# Substitutions in a minibinder against Ribonuclease 3

The target was Ribonuclease 3 from Peptoniphilaceae, possibly a single domain of it.

Target sequence: MTFSNLKNLERKLNYDFKDKGLLETALTHSSYVNENKMKQYESNERLEFLGDAVLGLVIGEYFYKNFPKDLEGSLTKMRAESVNEKVLFFIAKGLELGDFIRFGKGEKKNGGSKRESTSADALEALIGAIFLDSNFNNAKKIVLNLFDEFLKEDAYKLFNVDFKTMLQEEVQRSGQKAEYKLVREEGPDNDKTFFTELYLDEVLAGKGSGKTKKESQQEAAREALERRRNG

Starting binder sequence: GLAPLFLARLKIIFAMASLKYAGEEVEEFMRRNGYSEEAEEIAEEISKAKYELYKAYQKVNKLMRKVRREEERQ

A model of the two together, with the target as the first chain:
């Protein structure tokens, strides 16, 4: 495990661990512990247990506060659906979490880094580790940021909807010509934000930004499509 | 309450996720077997289906905002 790899994960989490041992433990699968004859409590399973509780409280509080006219049964259902294994795996995949997990050699050869349960468990373990390394309020902030796309209106960014192709099909039917212009780049070389303007027949129709040129173009196309439907 | 709309939206999110994975499998087929016009057409239909789900997703969001504003007036 390289320290530069862990630093990339901390950057994606927007959290710098004070105790790197907690981060290391959260990323340690039981197969690694078994193969290296370590003590079982040195795997991420105990942190997963703690993280599950922290996650449930954060998401439960979110629904309580933001859905004040919904009854307890509804809140319970929303919480359960929002923290299930599929959601956790999706968030973990966005963090590329499987690449940071320590596995035993056999487990790694059998595709452990791509398994849904393993990645979901490690995400909960990370949440538990952040809570121990700091406090509940910091853990809550990190969790809500990680879940923002599922709880708010931005989930479409996860699914690679091809707005550029959809816009092209619409404008071809109307005979318009689409042009994308990269107009600005900002930020350091390893964390640039790109800004794109989209023109339809030389008229500004949409603007977008993103961490890649392609992302900024897709967002510009999305805005143009939204404008066309909303007038 | 908003729960039925939130749960509908969450299901639409998972449907979009399923279509993303389906597209990835079609791309894997072409990586192993080379370009196929038929496979490309399947990928295009999957992309169109994702866009239809995106439109439904946005309509659910719009309705949720409307209902939330109405509930805040109570």
């Amino acid at each position: 495990m390289t320290f530069s790899n862990l630093k990339n994960l901390e950057r994606k989490l927007n959290y710098d661990f004070k105790d790197k041992g907690l981060l290391e433990t959260a990323l340690t699968h039981s197969s690694y512990v078994n193969e290296n004859k370590m003590k079982q409590y040195e795997s991420n399973e105990r942190l997963e247990f703690l993280g599950d509780a922290v996650l449930g409280l954060v998401i439960g509080e979110y629904f309580y506060k933001n859905f004040p006219k919904d009854l307890e049964g509804s809140l319970t259902k929303m919480r359960a659906e929002s923290v299930n294994e599929k959601v956790l795996f999706f968030i973990a995949k966005g963090l590329e979490l499987g690449d940071f997990i320590r596995f035993g050699k056999g487990e790694k050869k059998n595709g452990g880094s791509k398994r849904e349960s393993t990645s979901a468990d490690a995400l909960e373990a990370l949440i538990g580790a952040i809570f121990l390394d700091s406090n509940f309020n910091n853990a809550k902030k990190i969790v809500l940021n990680l879940f923002d796309e599922f709880l708010k209106e931005d989930a479409y960014k996860l699914f690679n909807v091809d707005f550029k192709t959809m816009l092209q099909e619409e404008v071809q039917r109307s005979g318009q010509k689409a042009e994308y212009k990269l107009v600005r780049e900002e930020g350091p070389d390893n964390d640039k934000t790109f800004f794109t303007e989209l023109y339809l027949d030389e008229v500004l129709a949409g603007k977008g930004s993103g961490k890649t040129k392609k992302e900024s173009q897709q967002e510009a196309a999305r805005e143009a499509l939204e404008r066309r439907r909303n007038g | 309450g908003l729960a039925p709309l939130f749960l509908a939206r969450l299901k639409i999110i998972f449907a979009m996720a399923s279509l993303k994975y389906a597209g990835e499998e079609v791309e894997e087929f072409m990586r192993r077997n080379g370009y196929s016009e038929e496979a490309e057409e399947i990928a295009e239909e999957i992309s169109k289906a994702k866009y239809e789900l995106y439109k439904a997703y946005q309509k659910v969001n719009k309705l949720m905002r409307k209902v939330r504003r109405e509930e805040e007036r109570q």

All structures and binding outcomes here were computed, and none was measured.

## Ala17Met, Tyr54Trp

With methionine in place of the binder's Ala17 and tryptophan in place of its Tyr54, the complex was predicted to form more readily. On the first helix, alanine had touched target Phe90 and Phe159, whereas methionine reached Lys86, Phe90, Phe150 and Leu158. On the second, tryptophan gave up a hydrogen bond to target Glu226 but lay against Tyr156, Phe159, Phe163 and Arg222. Larger nonpolar side chains plausibly suited these aromatic surfaces, though neither was tested alone. This candidate became the parent sequence.

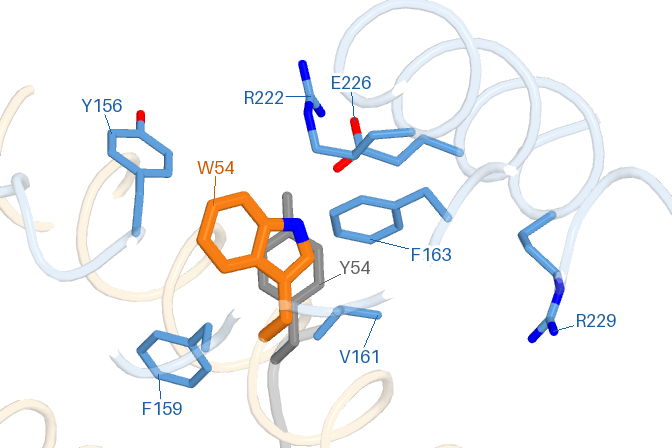
Tryptophan (new, orange) in place of binder Tyr54 (old, gray), with target residues including Tyr156, Phe163 and Arg222 in blue. These views use one predicted model apiece and draw its polar contacts as dashes; the text goes by what most predictions agree on, which may be fewer bonds.

## Ala3Tyr, Arg9Glu, Met17Tyr, Gln74Ala

Tyrosines in place of Ala3 and Met17, glutamate in place of Arg9 and alanine in place of Gln74 appeared, in the model, to leave the binder far worse at binding. Glu9 lost arginine's hydrogen bond to the backbone of target Leu151, a possible cause. Tyr3 added a hydrogen bond to target Lys77, Tyr17 kept most of methionine's nonpolar partners, and the binder's last residue remained peripheral. The parent sequence was kept.

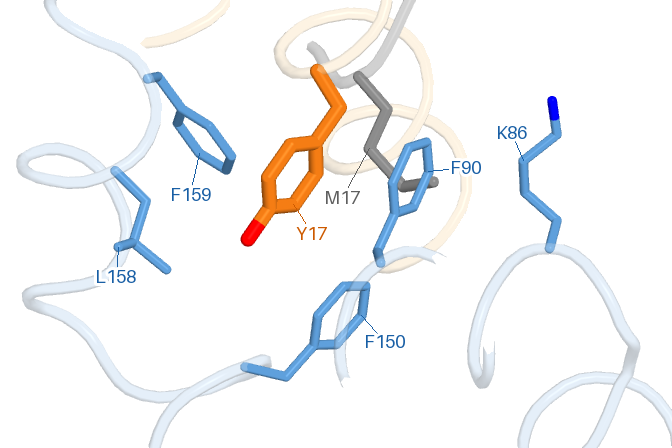
Tyrosine in place of binder Met17, beside target Phe90, Phe150 and Leu158.

## Ala3Phe, Phe14Val, Tyr21Leu, Arg68Gln

The candidate with phenylalanine in place of Ala3, valine in place of Phe14, leucine in place of Tyr21 and glutamine in place of Arg68 was predicted to bind less tightly than the parent sequence. Val14 left target Val87 and Phe150 for Lys86 and Phe90, and Gln68 lost a hydrogen bond to the target's Asn66 backbone. These losses may have outweighed new packing by Phe3 on target Lys77 and Leu21 on target Phe89. The candidate was dropped.

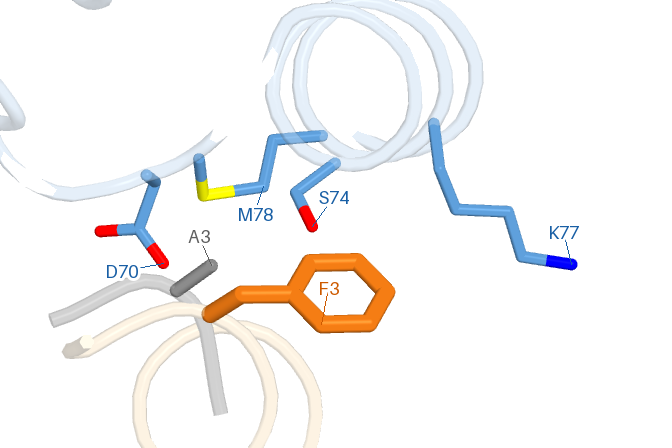
Phenylalanine in place of binder Ala3, near target Ser74, Lys77 and Met78.

## Phe14Ile, Tyr21Glu

Isoleucine in place of Phe14, with glutamate in place of Tyr21, was expected to leave binding about as it was. Ile14 held target Val87 but lost Phe150. Where tyrosine had only grazed the surface, Glu21 formed a salt bridge with target Lys93. The changes either offset each other or mattered little, and neither was carried forward.

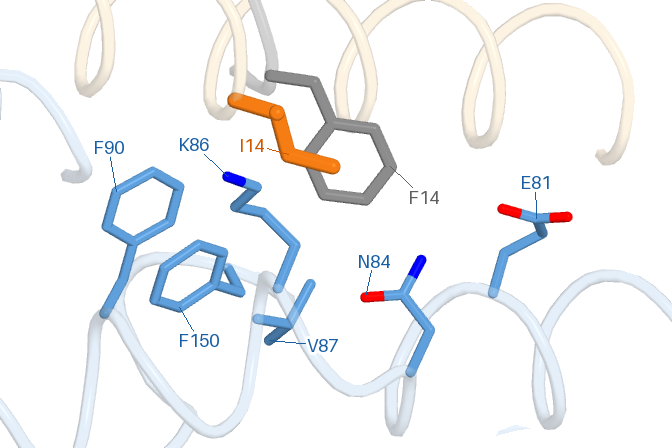
Isoleucine in place of binder Phe14, near target Val87 and Phe150.

## Tyr57Trp, Asn61Phe

With tryptophan in place of Tyr57 and phenylalanine in place of Asn61, the modelled association seemed to deteriorate. From the second helix, Tyr57 had hydrogen-bonded to the backbone of target Lys152, Asp154 and Ala155. Tryptophan packed on this loop without those bonds, while Phe61 merely retained contact with target Glu153. The loop probably needed a polar partner more than extra bulk. The parent sequence stood.

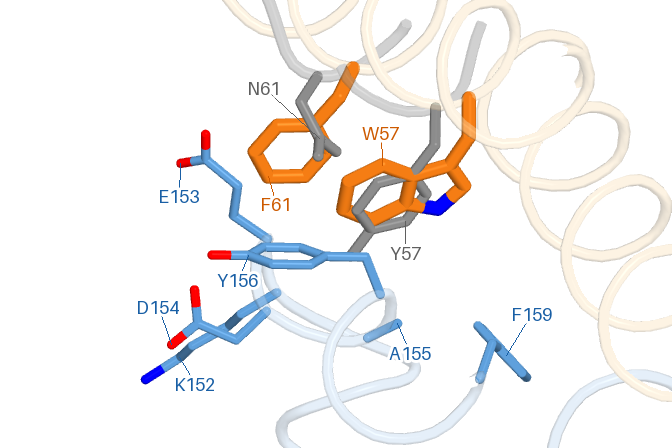
Tryptophan and phenylalanine in place of binder Tyr57 and Asn61, along the target's Lys152 to Tyr156 loop.

## Phe6Tyr, Arg65Glu

The candidate carrying tyrosine in place of Phe6 and glutamate in place of Arg65 engaged the target less strongly in the prediction. Phe6 had nestled among target Phe63, Phe67, Met78 and Leu151; tyrosine gained a hydrogen bond to Ser82 but lost Leu151. Glu65 replaced a salt bridge to target Glu153 with two neighbouring negative charges. Either the hydroxyl in a greasy pocket or the repulsion could have been responsible. Both substitutions were discarded.

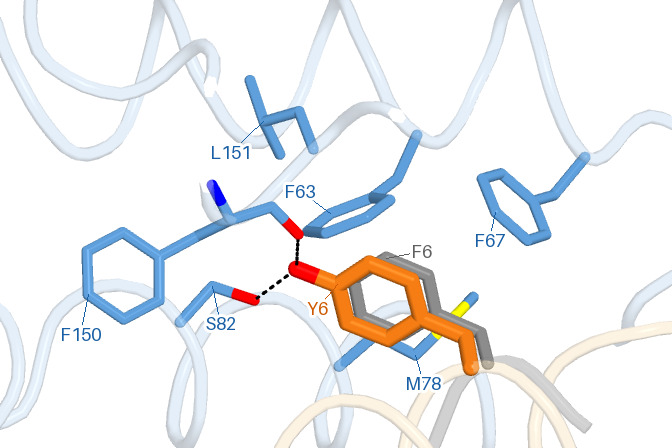
Tyrosine in place of binder Phe6, among target Phe63, Phe67, Met78 and Ser82.

## Gly1Ala, Lys11Met

Given alanine in place of Gly1 and methionine in place of Lys11, the complex was predicted to form about as readily. The binder's first residue still only brushed target Lys69 and Asp70. Met11 gave up the salt bridge to target Glu81, suggesting that this pairing was dispensable. The parent sequence was retained.

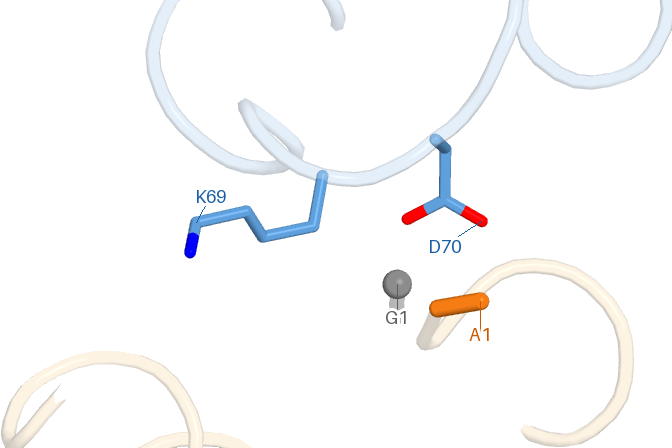
Alanine in place of binder Gly1, near target Lys69 and Asp70.

## Phe14Tyr, Tyr21His

In the model, tyrosine in place of Phe14 and histidine in place of Tyr21 left the binder no better or worse at binding. Tyr14 traded packing on target Phe150 for hydrogen bonds to Glu81 and Asn84, and His21 made no lasting contact. The new bonds may only have repaid the cost of stripping water from polar groups. Neither substitution was kept.

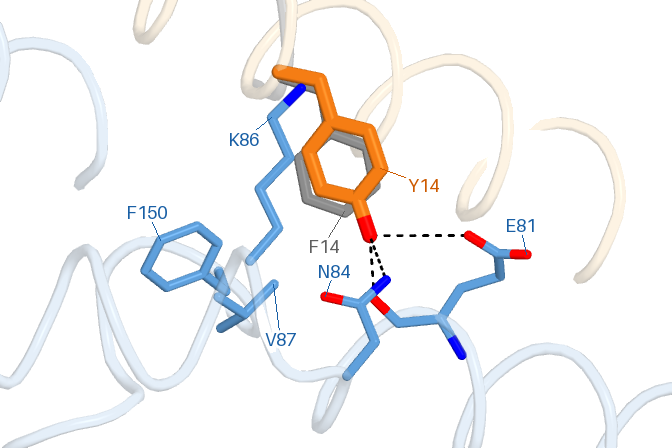
Tyrosine in place of binder Phe14, near target Glu81, Asn84 and Val87.

## Leu2Asn, Pro4Met

The candidate with asparagine in place of Leu2 and methionine in place of Pro4 was computed to bind about as tightly as the parent sequence. Asn2 preserved both the packing on target Phe67 and the backbone hydrogen bond to Asp70, a bond that needs no particular side chain. Position 4 contributed little contact before or after. The parent sequence stayed.

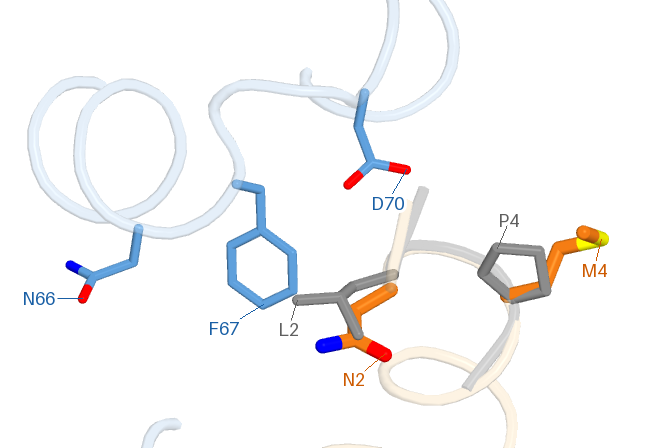
Asparagine and methionine in place of binder Leu2 and Pro4, near target Phe67 and Asp70.

## Tyr21Gln, Tyr51Ile

Glutamine in place of Tyr21, with isoleucine in place of Tyr51, was expected to leave binding essentially unchanged. Gln21 had no steady partner. Tyr51 had covered target Val161, Phe163, Met166 and Leu225, whereas isoleucine scarcely reached Met166. The contacts did not explain why this loss was tolerated. The candidate was not adopted.

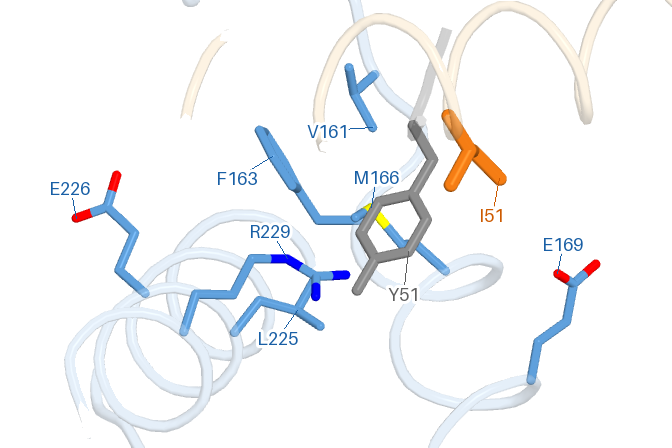
Isoleucine in place of binder Tyr51, facing target Phe163, Met166 and Leu225.

## Pro4Glu, Leu7Trp

With glutamate in place of Pro4 and tryptophan in place of Leu7, the predicted association deteriorated sharply. Trp7 kept leucine's contacts with target Lys77 and Met78 but lost Glu81, and Glu4 found no partner. Binder Leu2 and Ala3 both lost their backbone hydrogen bonds to target Asp70. The bulky ring may have displaced the start of the helix, or the new acid may have been repelled by Asp70. The parent sequence was kept.

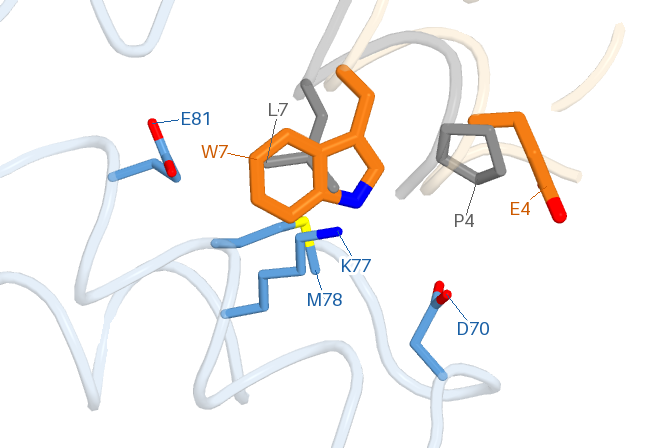
Tryptophan and glutamate in place of binder Leu7 and Pro4, near target Asp70, Lys77 and Met78.

## Leu7Tyr, Lys11Ala, Tyr21Arg, Met64Val

The candidate with tyrosine in place of Leu7, alanine in place of Lys11, arginine in place of Tyr21 and valine in place of Met64 engaged the target far less strongly in the model. Tyr7 bonded to the target's Ser74 backbone but lost Glu81, Val64 lost target Phe67, and Ala11 and Arg21 made no steady contact. Positions 11 and 21 had tolerated other changes, so suspicion fell on position 64 and, again, a ring at position 7. The candidate was dropped.

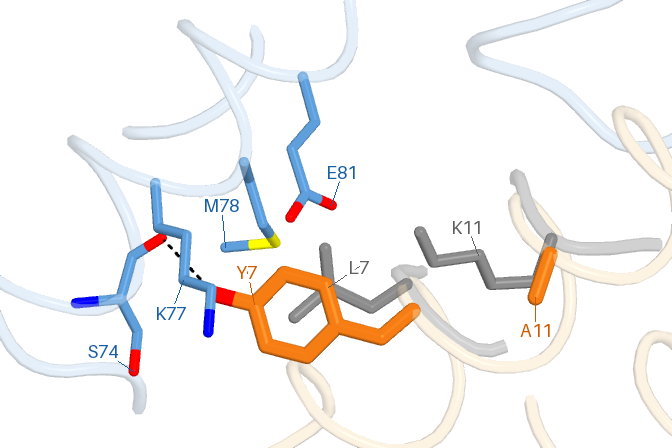
Tyrosine and alanine in place of binder Leu7 and Lys11, near target Ser74, Met78 and Glu81.

## Leu2Ser, Phe6Leu, Met17Asp, Lys55Arg

With serine in place of Leu2, leucine in place of Phe6, aspartate in place of Met17 and arginine in place of Lys55, the complex was predicted to form far less readily. Ser2 lost target Phe67, and Leu6 lost target Leu151. Asp17 set a charge against target Phe90 and Phe159, probably a costly place to shed water. Arg55 packed on target Arg229 despite their shared charge. Nothing was carried forward.

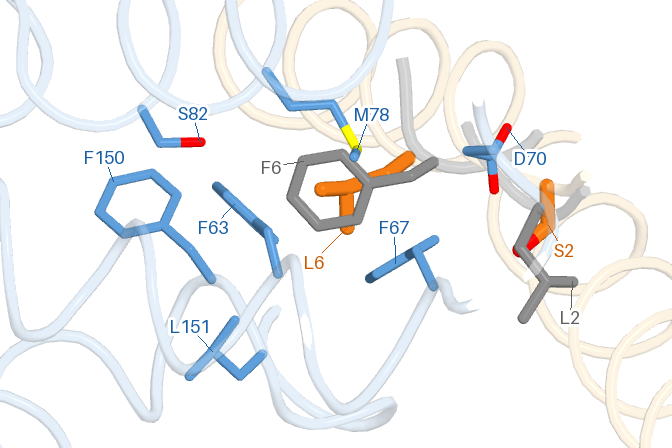
Leucine and serine in place of binder Phe6 and Leu2, near target Phe63, Phe67 and Leu151.

## Leu10Tyr, Glu44Tyr

Tyrosines in place of Leu10 and Glu44 appeared, in the model, to leave the binder worse at binding. Tyr10 kept target Glu81 and Phe150 and added Val87 and a hydrogen bond to the Ser82 backbone. Tyr44 replaced a like-charge approach to target Glu169 with a hydrogen bond. These apparent gains did not explain the outcome, though crowding at position 10 was possible. The parent sequence stood.

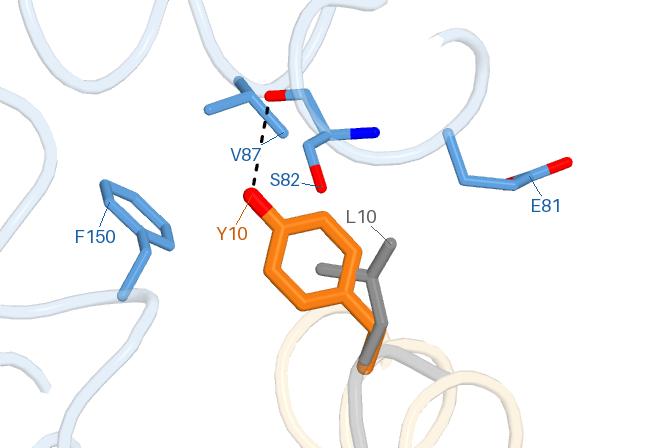
Tyrosine in place of binder Leu10, among target Glu81, Ser82, Val87 and Phe150.

## Gly1Glu, Arg9Glu, Lys11Tyr, Phe14Tyr

The candidate with glutamates in place of Gly1 and Arg9 and tyrosines in place of Lys11 and Phe14 was predicted to bind far less tightly. Glu1 sat beside the like-charged target Asp70, and Glu9 again lost the bond to target Leu151. Tyr11 rested on target Glu81, and Tyr14 made polar contacts much as it had earlier without apparent harm. The glutamates seemed the likelier cause, and the candidate was discarded.

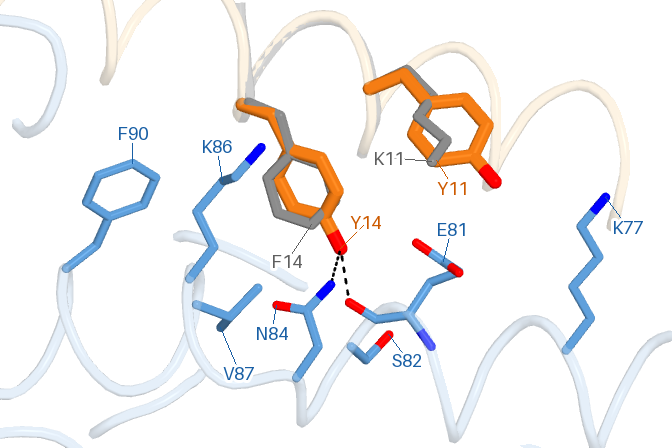
Tyrosines in place of binder Lys11 and Phe14, near target Glu81, Asn84 and Val87.

## Lys11Tyr, Ile13Lys, Phe14Ile, Lys55Arg

Tyrosine in place of Lys11, lysine in place of Ile13, isoleucine in place of Phe14 and arginine in place of Lys55 were together expected to improve binding. Ile13 had simply packed on target Phe150. Lysine kept that contact, added Phe159 and hydrogen-bonded to the backbone of Glu149, Lys152 and Ala155. Its hydrocarbon stem and charged tip plausibly suited aromatic rings bordered by backbone carbonyls.

Tyr11 exchanged the salt bridge with target Glu81 for packing and a hydrogen bond, Ile14 retained target Val87 and Phe150, and Arg55 lay against target Arg229. No substitution was isolated, so the credit remained shared. This candidate became the parent sequence.

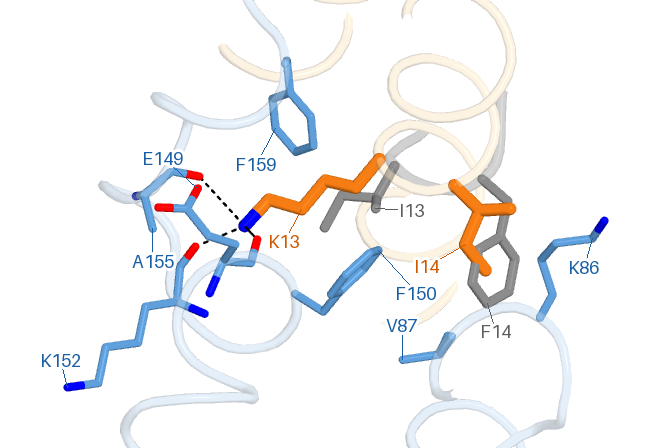
Lysine and isoleucine in place of binder Ile13 and Phe14, near target Val87, Glu149, Phe150 and Lys152.

## Arg9Leu, Lys13Met, Met16Gln, Tyr51Asp

With leucine in place of Arg9, methionine in place of Lys13, glutamine in place of Met16 and aspartate in place of Tyr51, the modelled association deteriorated greatly. The binder adopted a different pose. Leu9 and Met13 packed on target Leu158, but their nonpolar side chains could not make the former hydrogen bonds to the target backbone. Gln16 lost target Phe159, and Asp51 had no steady contact. Losing these anchors together may have caused the shift. The parent sequence was kept.

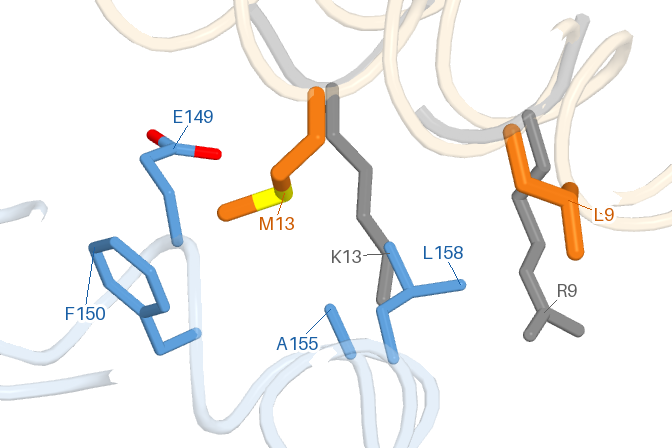
Methionine and leucine in place of binder Lys13 and Arg9, with the old binder laid onto the new pose, near target Glu149, Phe150 and Leu158.

## The final design

The best design combined Tyr11, Lys13, Ile14, Met17, Trp54 and Arg55. It was predicted to bind far better than the starting binder, with a confidently modelled interface.

Final binder sequence: GLAPLFLARLYIKIAMMSLKYAGEEVEEFMRRNGYSEEAEEIAEEISKAKYELWRAYQKVNKLMRKVRREEERQ

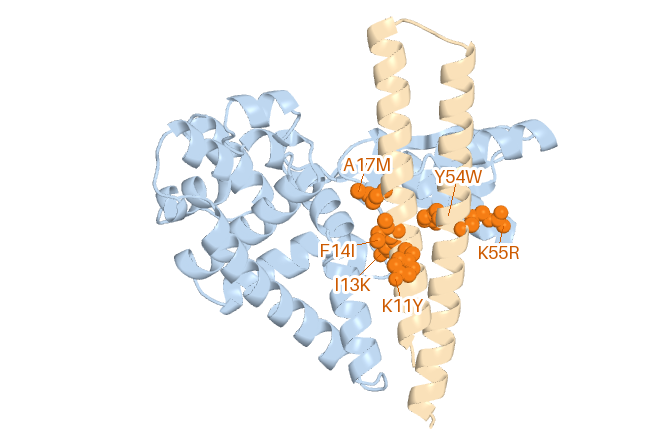
The whole final complex, with the target pale blue, the binder pale orange and side chains that differ from the start as orange spheres.

## What this target wanted from a binder

The predictions favored nonpolar side chains of the right size along the binder's first helix: phenylalanine at position 6 in the target's Phe63, Phe67 and Met78 pocket, leucines at 7 and 10, and methionine at 17 against target Phe90 and Phe150. On the second helix, Trp54 covered target Phe163 and Arg222.

They also favored hydrogen-bond donors facing the target backbone from Glu149 to Ala155, supplied by binder Arg9, Lys13 and Tyr57. Binder Arg65 paired with target Glu153, and the backbone at positions 2 and 3 held target Asp70. Binder positions 11, 14 and 21 accepted several chemistries, and position 51 tolerated isoleucine.

Features to avoid, judging from weaker predictions, were aromatic rings at binder positions 3, 7 and 10, acids near target Asp70 or Glu153, charge at position 17 and loss of Arg9. Because substitutions always came in groups, each preference remained an inference, and additional contacts alone did not guarantee better predicted binding.